# Side-chain swaps in a minibinder against serine–tRNA ligase

The binder covered a surface formed mainly by two helices of serine–tRNA ligase from Methanobacteriaceae, where leucine, isoleucine and methionine side chains lay among polar and acidic ones.

Target sequence: MNLKDYLLLIEEISSIDLEANSIADSRRILAELNERERILNELKKSIKSDIKHVERNFLEKRRKINQDYANGRSPGIVSRVRGKSKVKELKKLEVEHVTTVQSYQEVKYMIDDLLLQVMDAKKPLNNYIKTRLGGF

The binder was a 64-residue miniprotein that laid two helices of its own against this surface.

Starting binder sequence: MKRSISLEYYRRIFMLMIKILIRIIKKLEEKGDKEAVPYALKIMRNLFRFFRNLQKLYNKLEEE

A model of the two together, with the target as the first chain:
Amino acid sequence: MNLKDYLLLIEEISSIDLEANSIADSRRILAELNERERILNELKKSIKSDIKHVERNFLEKRRKINQDYANGRSPGIVSRVRGKSKVKELKKLEVEHVTTVQSYQEVKYMIDDLLLQVMDAKKPLNNYIKTRLGGF
Amino acid sequence: MKRSISLEYYRRIFMLMIKILIRIIKKLEEKGDKEAVPYALKIMRNLFRFFRNLQKLYNKLEEE
């Protein structure tokens, strides 16, 4: 999945109405929270896999740059110019690498935080049901 | 009718802010400004953390 896919799912998961005015409302909202918790756990696995894929892609791009300059056509003065160009390409790639990883890592943190928020939202709903059914 | 602080009221404001940030991030990606995207995502993460703590506070008040 790309960043846009994650952000759209996070928006949809976050849009649940948590206000309950009856036991039936509370049970319905709990069922929605349980389903969203399941989805968030799947997103947690997916984002970890996507981060690994991003890391592999940047490693391969770096290897390709190193190979392209190592398989150079002539030695000597051309090698000195190629070395300076290689450093420039590697620096550009590293900026792109850091930026991309930072973006996916922030999404991972949001998934983790949202999962905790969903679990915390169940507590008042369960308490409401217990109070109305249990009497005390 | 209760019109003091309501968790659901603040959650609706939070959802509007999230929608706006997602649209900003989409526009930044479309323009190729990938270096700004992590900062917008950090703002979103901080909003999630803020509202999680707010939810904890309201849960604590409801225990009374």

All structures and changes in binding described here were computed, not measured. Each mutant was made from and compared with the template, the best design up to that point.

## R49F

Binder R49, on helix 2, only grazed target D113. Swapping it for phenylalanine left the predicted stability of the complex about the same, and the template was kept. The ring also only grazed D113, while binder R52 moved its salt bridge from target D120 to D113.

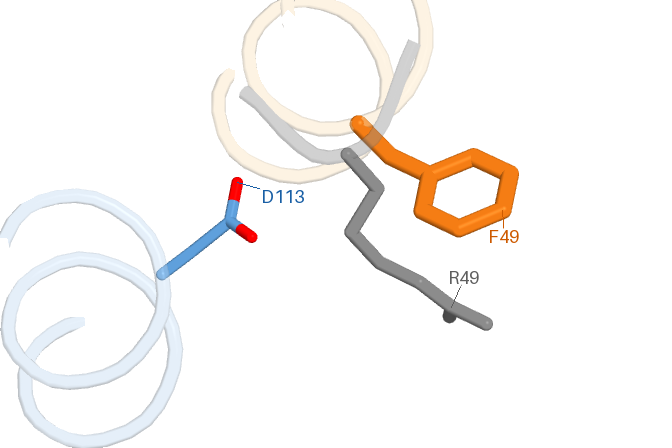
R49F beside target D113, with the old side chain in gray, the new one in orange and the target in blue. Throughout, dashed lines are the polar contacts of just the one model drawn; the text counts only contacts that most of the models share.

## K2H

Histidine replaced binder K2, a loop residue with no lasting target contact. Predicted stability was essentially unchanged, and the swap was dropped. Histidine made no lasting contact either, which probably explained the indifference.

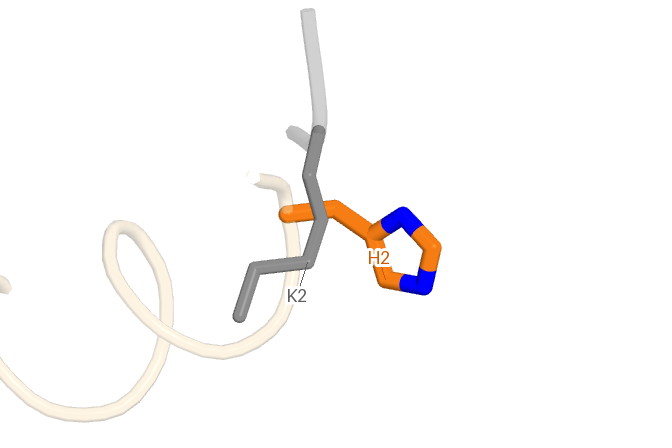
K2H, with no target residue close enough to draw.

## M44A

Binder M44, on helix 2, rested against target L7 and M110, one from each target helix. Shortening it to alanine was predicted to destabilize the complex, so methionine stayed. The mutant could not be placed reliably on the target, but a methyl group was probably too small to fill this hydrophobic space.

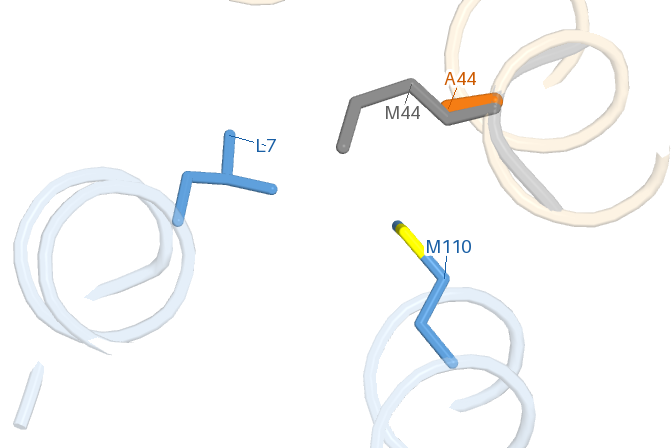
M44A with target L7 and M110.

## K34Q

Binder K34, on helix 2, brushed target T99 and was changed to glutamine. The prediction was neutral, and the template stood. Glutamine touched T99 just as lightly, suggesting that the lysine's charge contributed little.

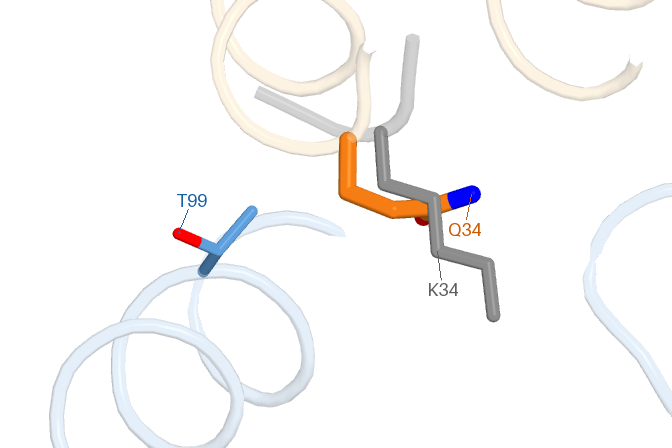
K34Q beside target T99.

## R11V/E35D

On helix 1, binder R11 hydrogen-bonded to the backbone of target I16 and lay against L18; on helix 2, binder E35 touched target V95. Valine and aspartate in their places were predicted to destabilize the complex and were discarded. No dependable pose emerged. Valine's side chain could not donate a hydrogen bond, a plausible cost, but the shorter aspartate may also have mattered.

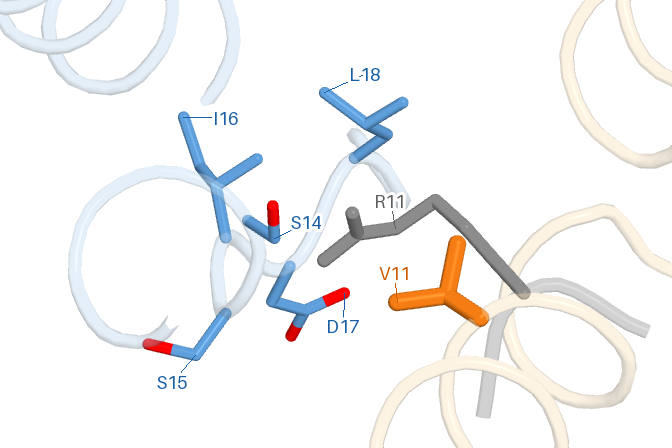
R11V with target residues S14 through L18.

## R11Y/L41A

This mutant put tyrosine at binder R11, the partner of target I16 and L18, and alanine at binder L41, which reached from helix 2 to target L7, S103 and E106. The pair was predicted to destabilize the complex greatly and was rejected. With no reliable pose, the loss could not be divided between altered hydrogen bonding and reduced packing.

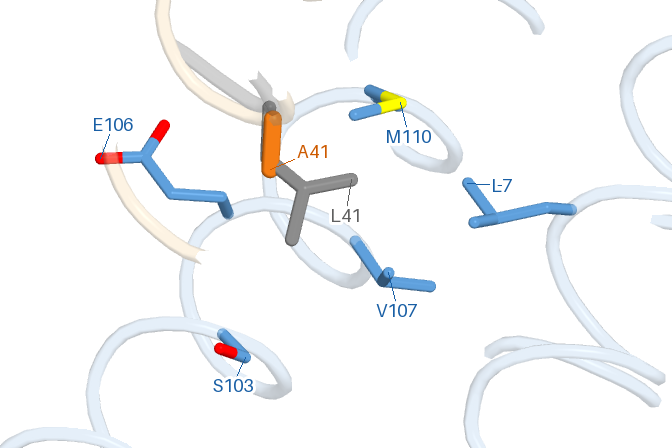
L41A with target L7, S103, E106, V107 and M110.

## P38A

Binder P38 sat within helix 2, against target T99 and Q102. Alanine here was predicted to stabilize the complex, and the mutant became the template. A38 only skimmed target T99, Q102 and S103. Binder R45 gained contact with target M110, but it had done so in neutral mutants too. A likelier explanation lay in the backbone, since alanine restored the amide hydrogen that proline lacked and generally suited a helix better.

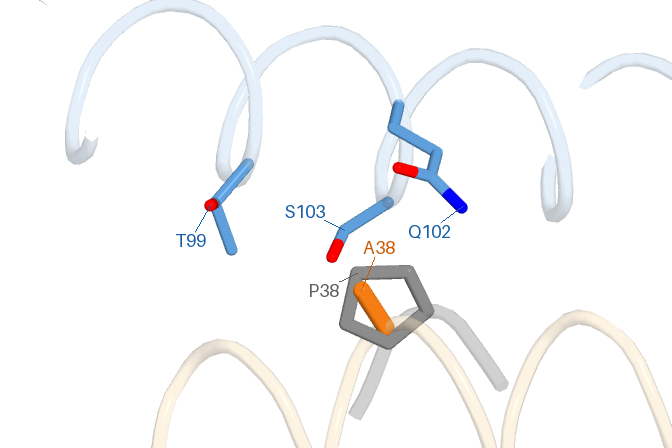
P38A with target T99, Q102 and S103.

## K26I

Binder K26, on helix 1, had touched target K4 at the start but held no steady contact in this template. The swap to isoleucine was predicted to stabilize the complex and was carried forward. I26 settled against K4, although binder F48 lost a backbone hydrogen bond to target Q117 and binder R52 its salt bridge to target D120. Isoleucine probably matched the aliphatic stem of K4 while removing a nearby like charge.

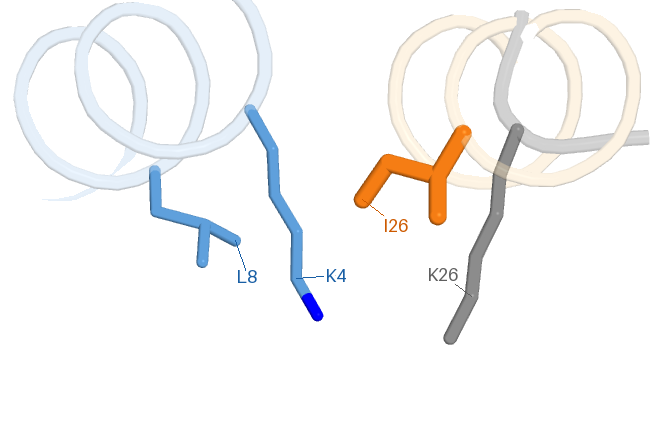
K26I with target K4 and L8.

## I26T/K34Y

Threonine replaced binder I26, which leaned on target K4, and tyrosine replaced binder K34, then in slight contact with target E96, T99, T100 and S103. Together they were predicted to destabilize the complex, and neither was kept. T26 scarcely reached K4, and Y34 only brushed T99. Weaker packing at position 26 was a reasonable suspect, though the tyrosine could not be excluded.

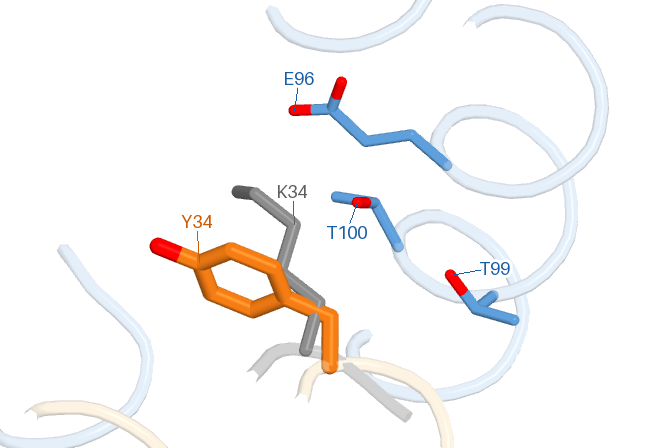
K34Y with target E96, T99 and T100.

## R52K

Binder R52, on helix 2, lay against target D113 and Q117 and formed a salt bridge with D113. Lysine made no appreciable difference to predicted stability, so arginine remained. K52 kept the salt bridge without the packing, suggesting that a positive charge was sufficient here.

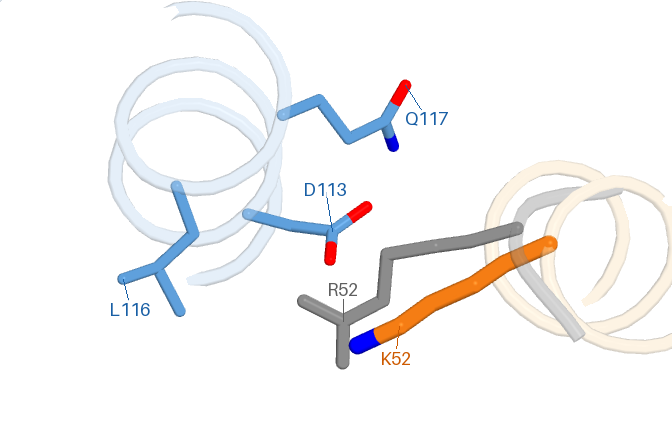
R52K with target D113, L116 and Q117.

## R23K/K34M

Binder R23, on helix 1, formed a salt bridge with target E11, while binder K34 lightly touched the patch around target T99. With lysine and methionine in their respective places, the complex was predicted to be about as stable, and the template was retained. K23 lost the bridge and M34 merely grazed T99, so that ion pair seemed dispensable.

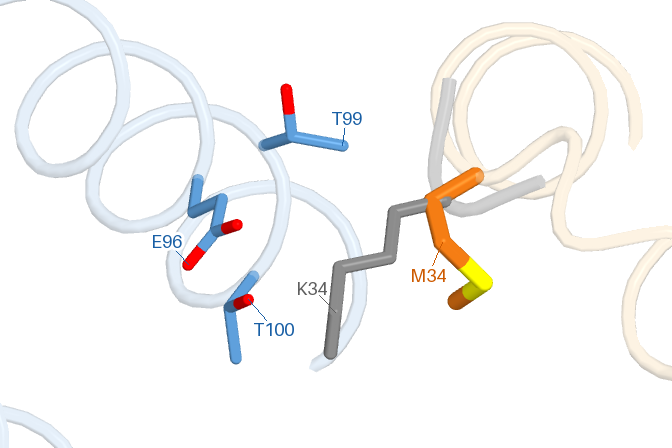
K34M with target E96, T99 and T100.

## M15K

Binder M15, on helix 1, covered target S14 and S15. The swap to lysine was predicted to be neutral and was not adopted. K15 touched S15 and hydrogen-bonded to the backbone of target I16, while binder R11 lost its bonds to the S14 and I16 backbone. One donor had apparently stood in for another.

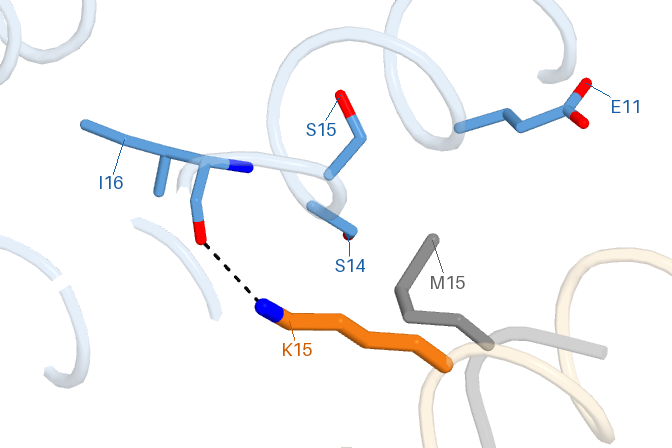
M15K with target E11, S14, S15 and I16.

## L41A/F48I

Two residues on binder helix 2 were made smaller: L41, which contacted target L7, S103 and E106, and F48, which contacted target I10, M110 and L114. Predicted stability held roughly level, and the template stayed. A41 retained only E106, and I48 retained M110 and L114. Binder A38 gained packing against target Q102, and binder R52 switched its salt bridge to target D120, but the contacts did not clearly explain the tolerance. The result hinted that R11Y had been the costlier part of R11Y/L41A, although the backgrounds differed.

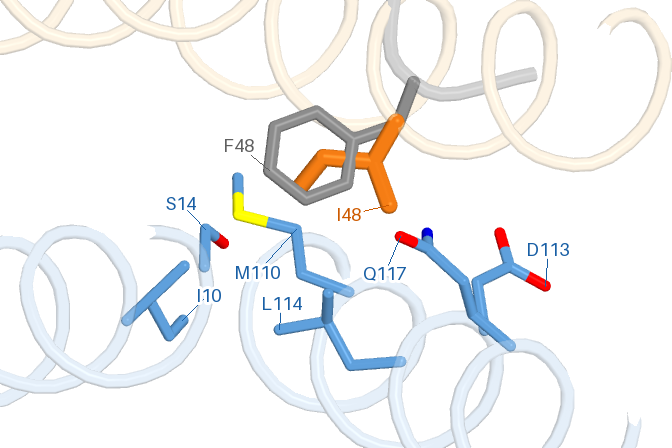
F48I with target residues including I10, M110 and L114.

## V37T/R49F

On binder helix 2, V37 lightly touched target L3 and S103, as R49 did target D113. Changing them to threonine and phenylalanine was predicted to stabilize the complex, and both swaps entered the template. T37 kept the same faint contacts, while F49 now pressed against D113. That packing may have helped, but R49F alone had been neutral on an earlier template, so neither swap could take sole credit.

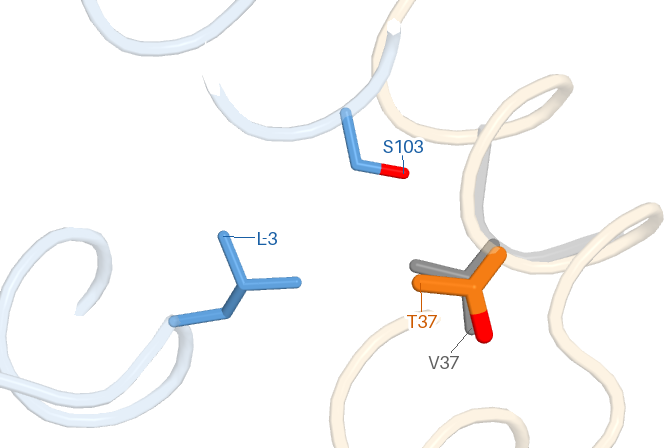
V37T with target L3 and S103.

## I26Y

Binder I26, resting on target K4, was exchanged for tyrosine. The swap was predicted to destabilize the complex, so isoleucine was retained. Y26 still contacted K4, but binder K19 lost its packing against target E11. The bulkier ring may have shifted helix 1, consistent with a site best suited to a medium-sized aliphatic group.

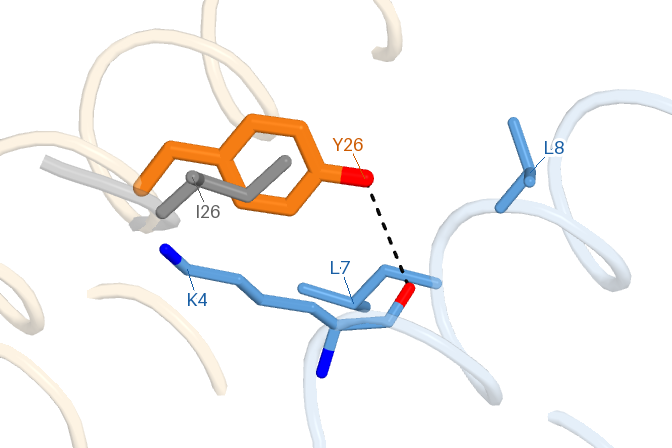
I26Y with target K4, L7 and L8.

## K19Y/M44Q

Tyrosine replaced binder K19, which lay against target E11, and glutamine replaced binder M44, which spanned target L7 and M110. This combination was predicted to destabilize the complex severely and was discarded. The binder adopted a different pose, with neither new residue in steady contact. As with M44A, lost hydrophobic packing was a likely cause, though K19Y was never tested alone.

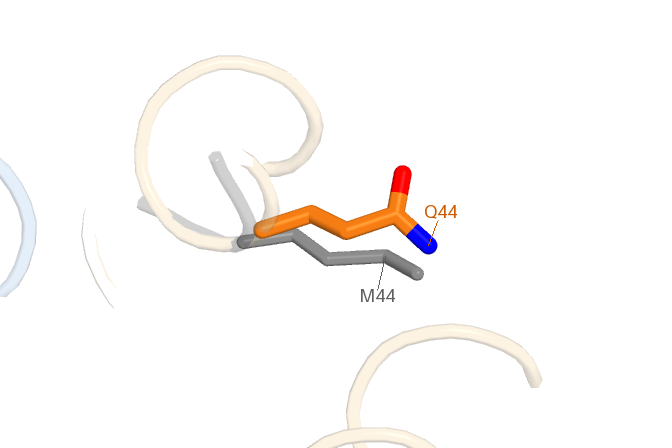
M44Q, with the old binder laid onto the new pose and no target residue near enough to draw.

## K34I/R45K

Binder K34 now rested on target E96, while binder R45, also on helix 2, formed a salt bridge with target E106 and touched Y109 and M110. Isoleucine at 34 with lysine at 45 was predicted to stabilize the complex, giving a new template. I34 contacted both E96 and T99, and K45 preserved the arginine's interactions while also packing against E106. A closer fit at either site could have produced the gain.

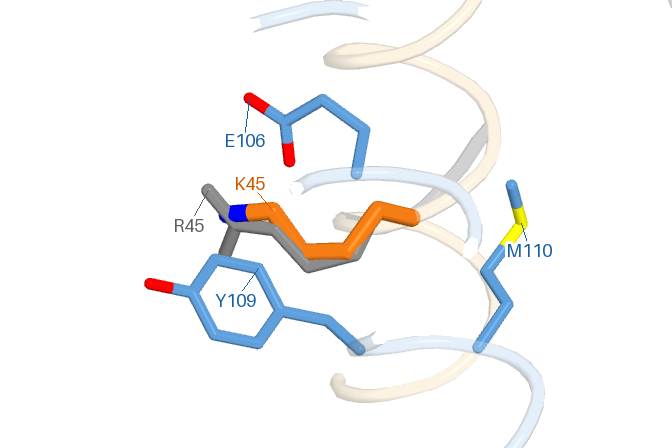
R45K with target E106, Y109 and M110.

## K56R

Binder K56, on helix 2, had no persistent target contact. Arginine left predicted stability about where it was and was not carried forward. R56 formed a salt bridge with target D120, but the cost of desolvating and ordering the side chains may have cancelled its benefit.

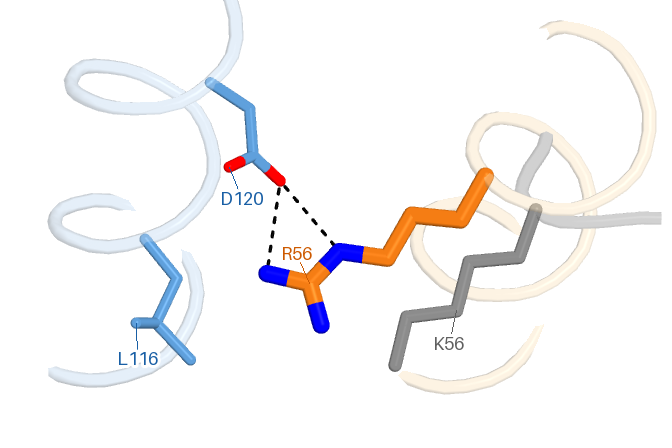
K56R with target L116 and D120.

## K26I/K34I/V37T/P38A/R45K/R49F

The best design carried these six swaps, which together were predicted to stabilize the complex greatly relative to the start. Its interface was modelled with confidence.

Final binder sequence: MKRSISLEYYRRIFMLMIKILIRIIIKLEEKGDIEATAYALKIMKNLFFFFRNLQKLYNKLEEE

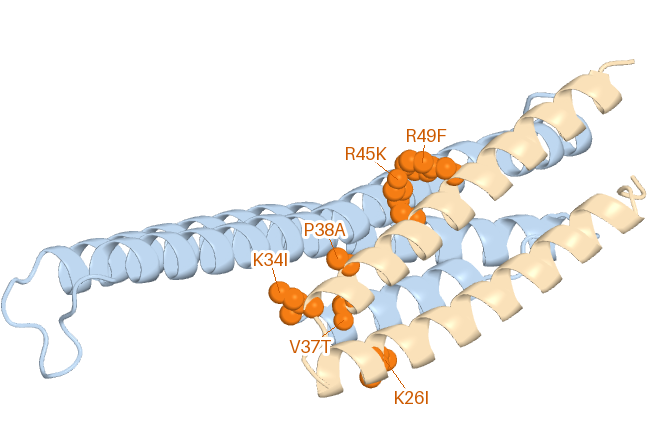
The final complex, with the target in pale blue, the binder in pale orange and the changed side chains as orange spheres.

The predictions favored a hydrophobic center, with binder I22, I25, L41 and M44 around target L7, and binder M44 and F48 over target M110. Position 44 appeared to need a long nonpolar side chain, whereas 41 and 48 tolerated being reduced together. Around this center, the favored design placed positive charges at binder 45 and 52 opposite target E106 and D113, and binder R11 donated hydrogen bonds to the backbone of target S14 and I16.

Elsewhere on the binder, the predictions favored isoleucine at 26, alanine over proline at 38, and the pairs T37 with F49 and I34 with K45. They argued against alanine at 44 and tyrosine at 26 and, from double mutants only, against glutamine at 44, threonine at 26 and replacing R11. Peripheral salt bridges from binder 23 or 56 offered little predicted advantage.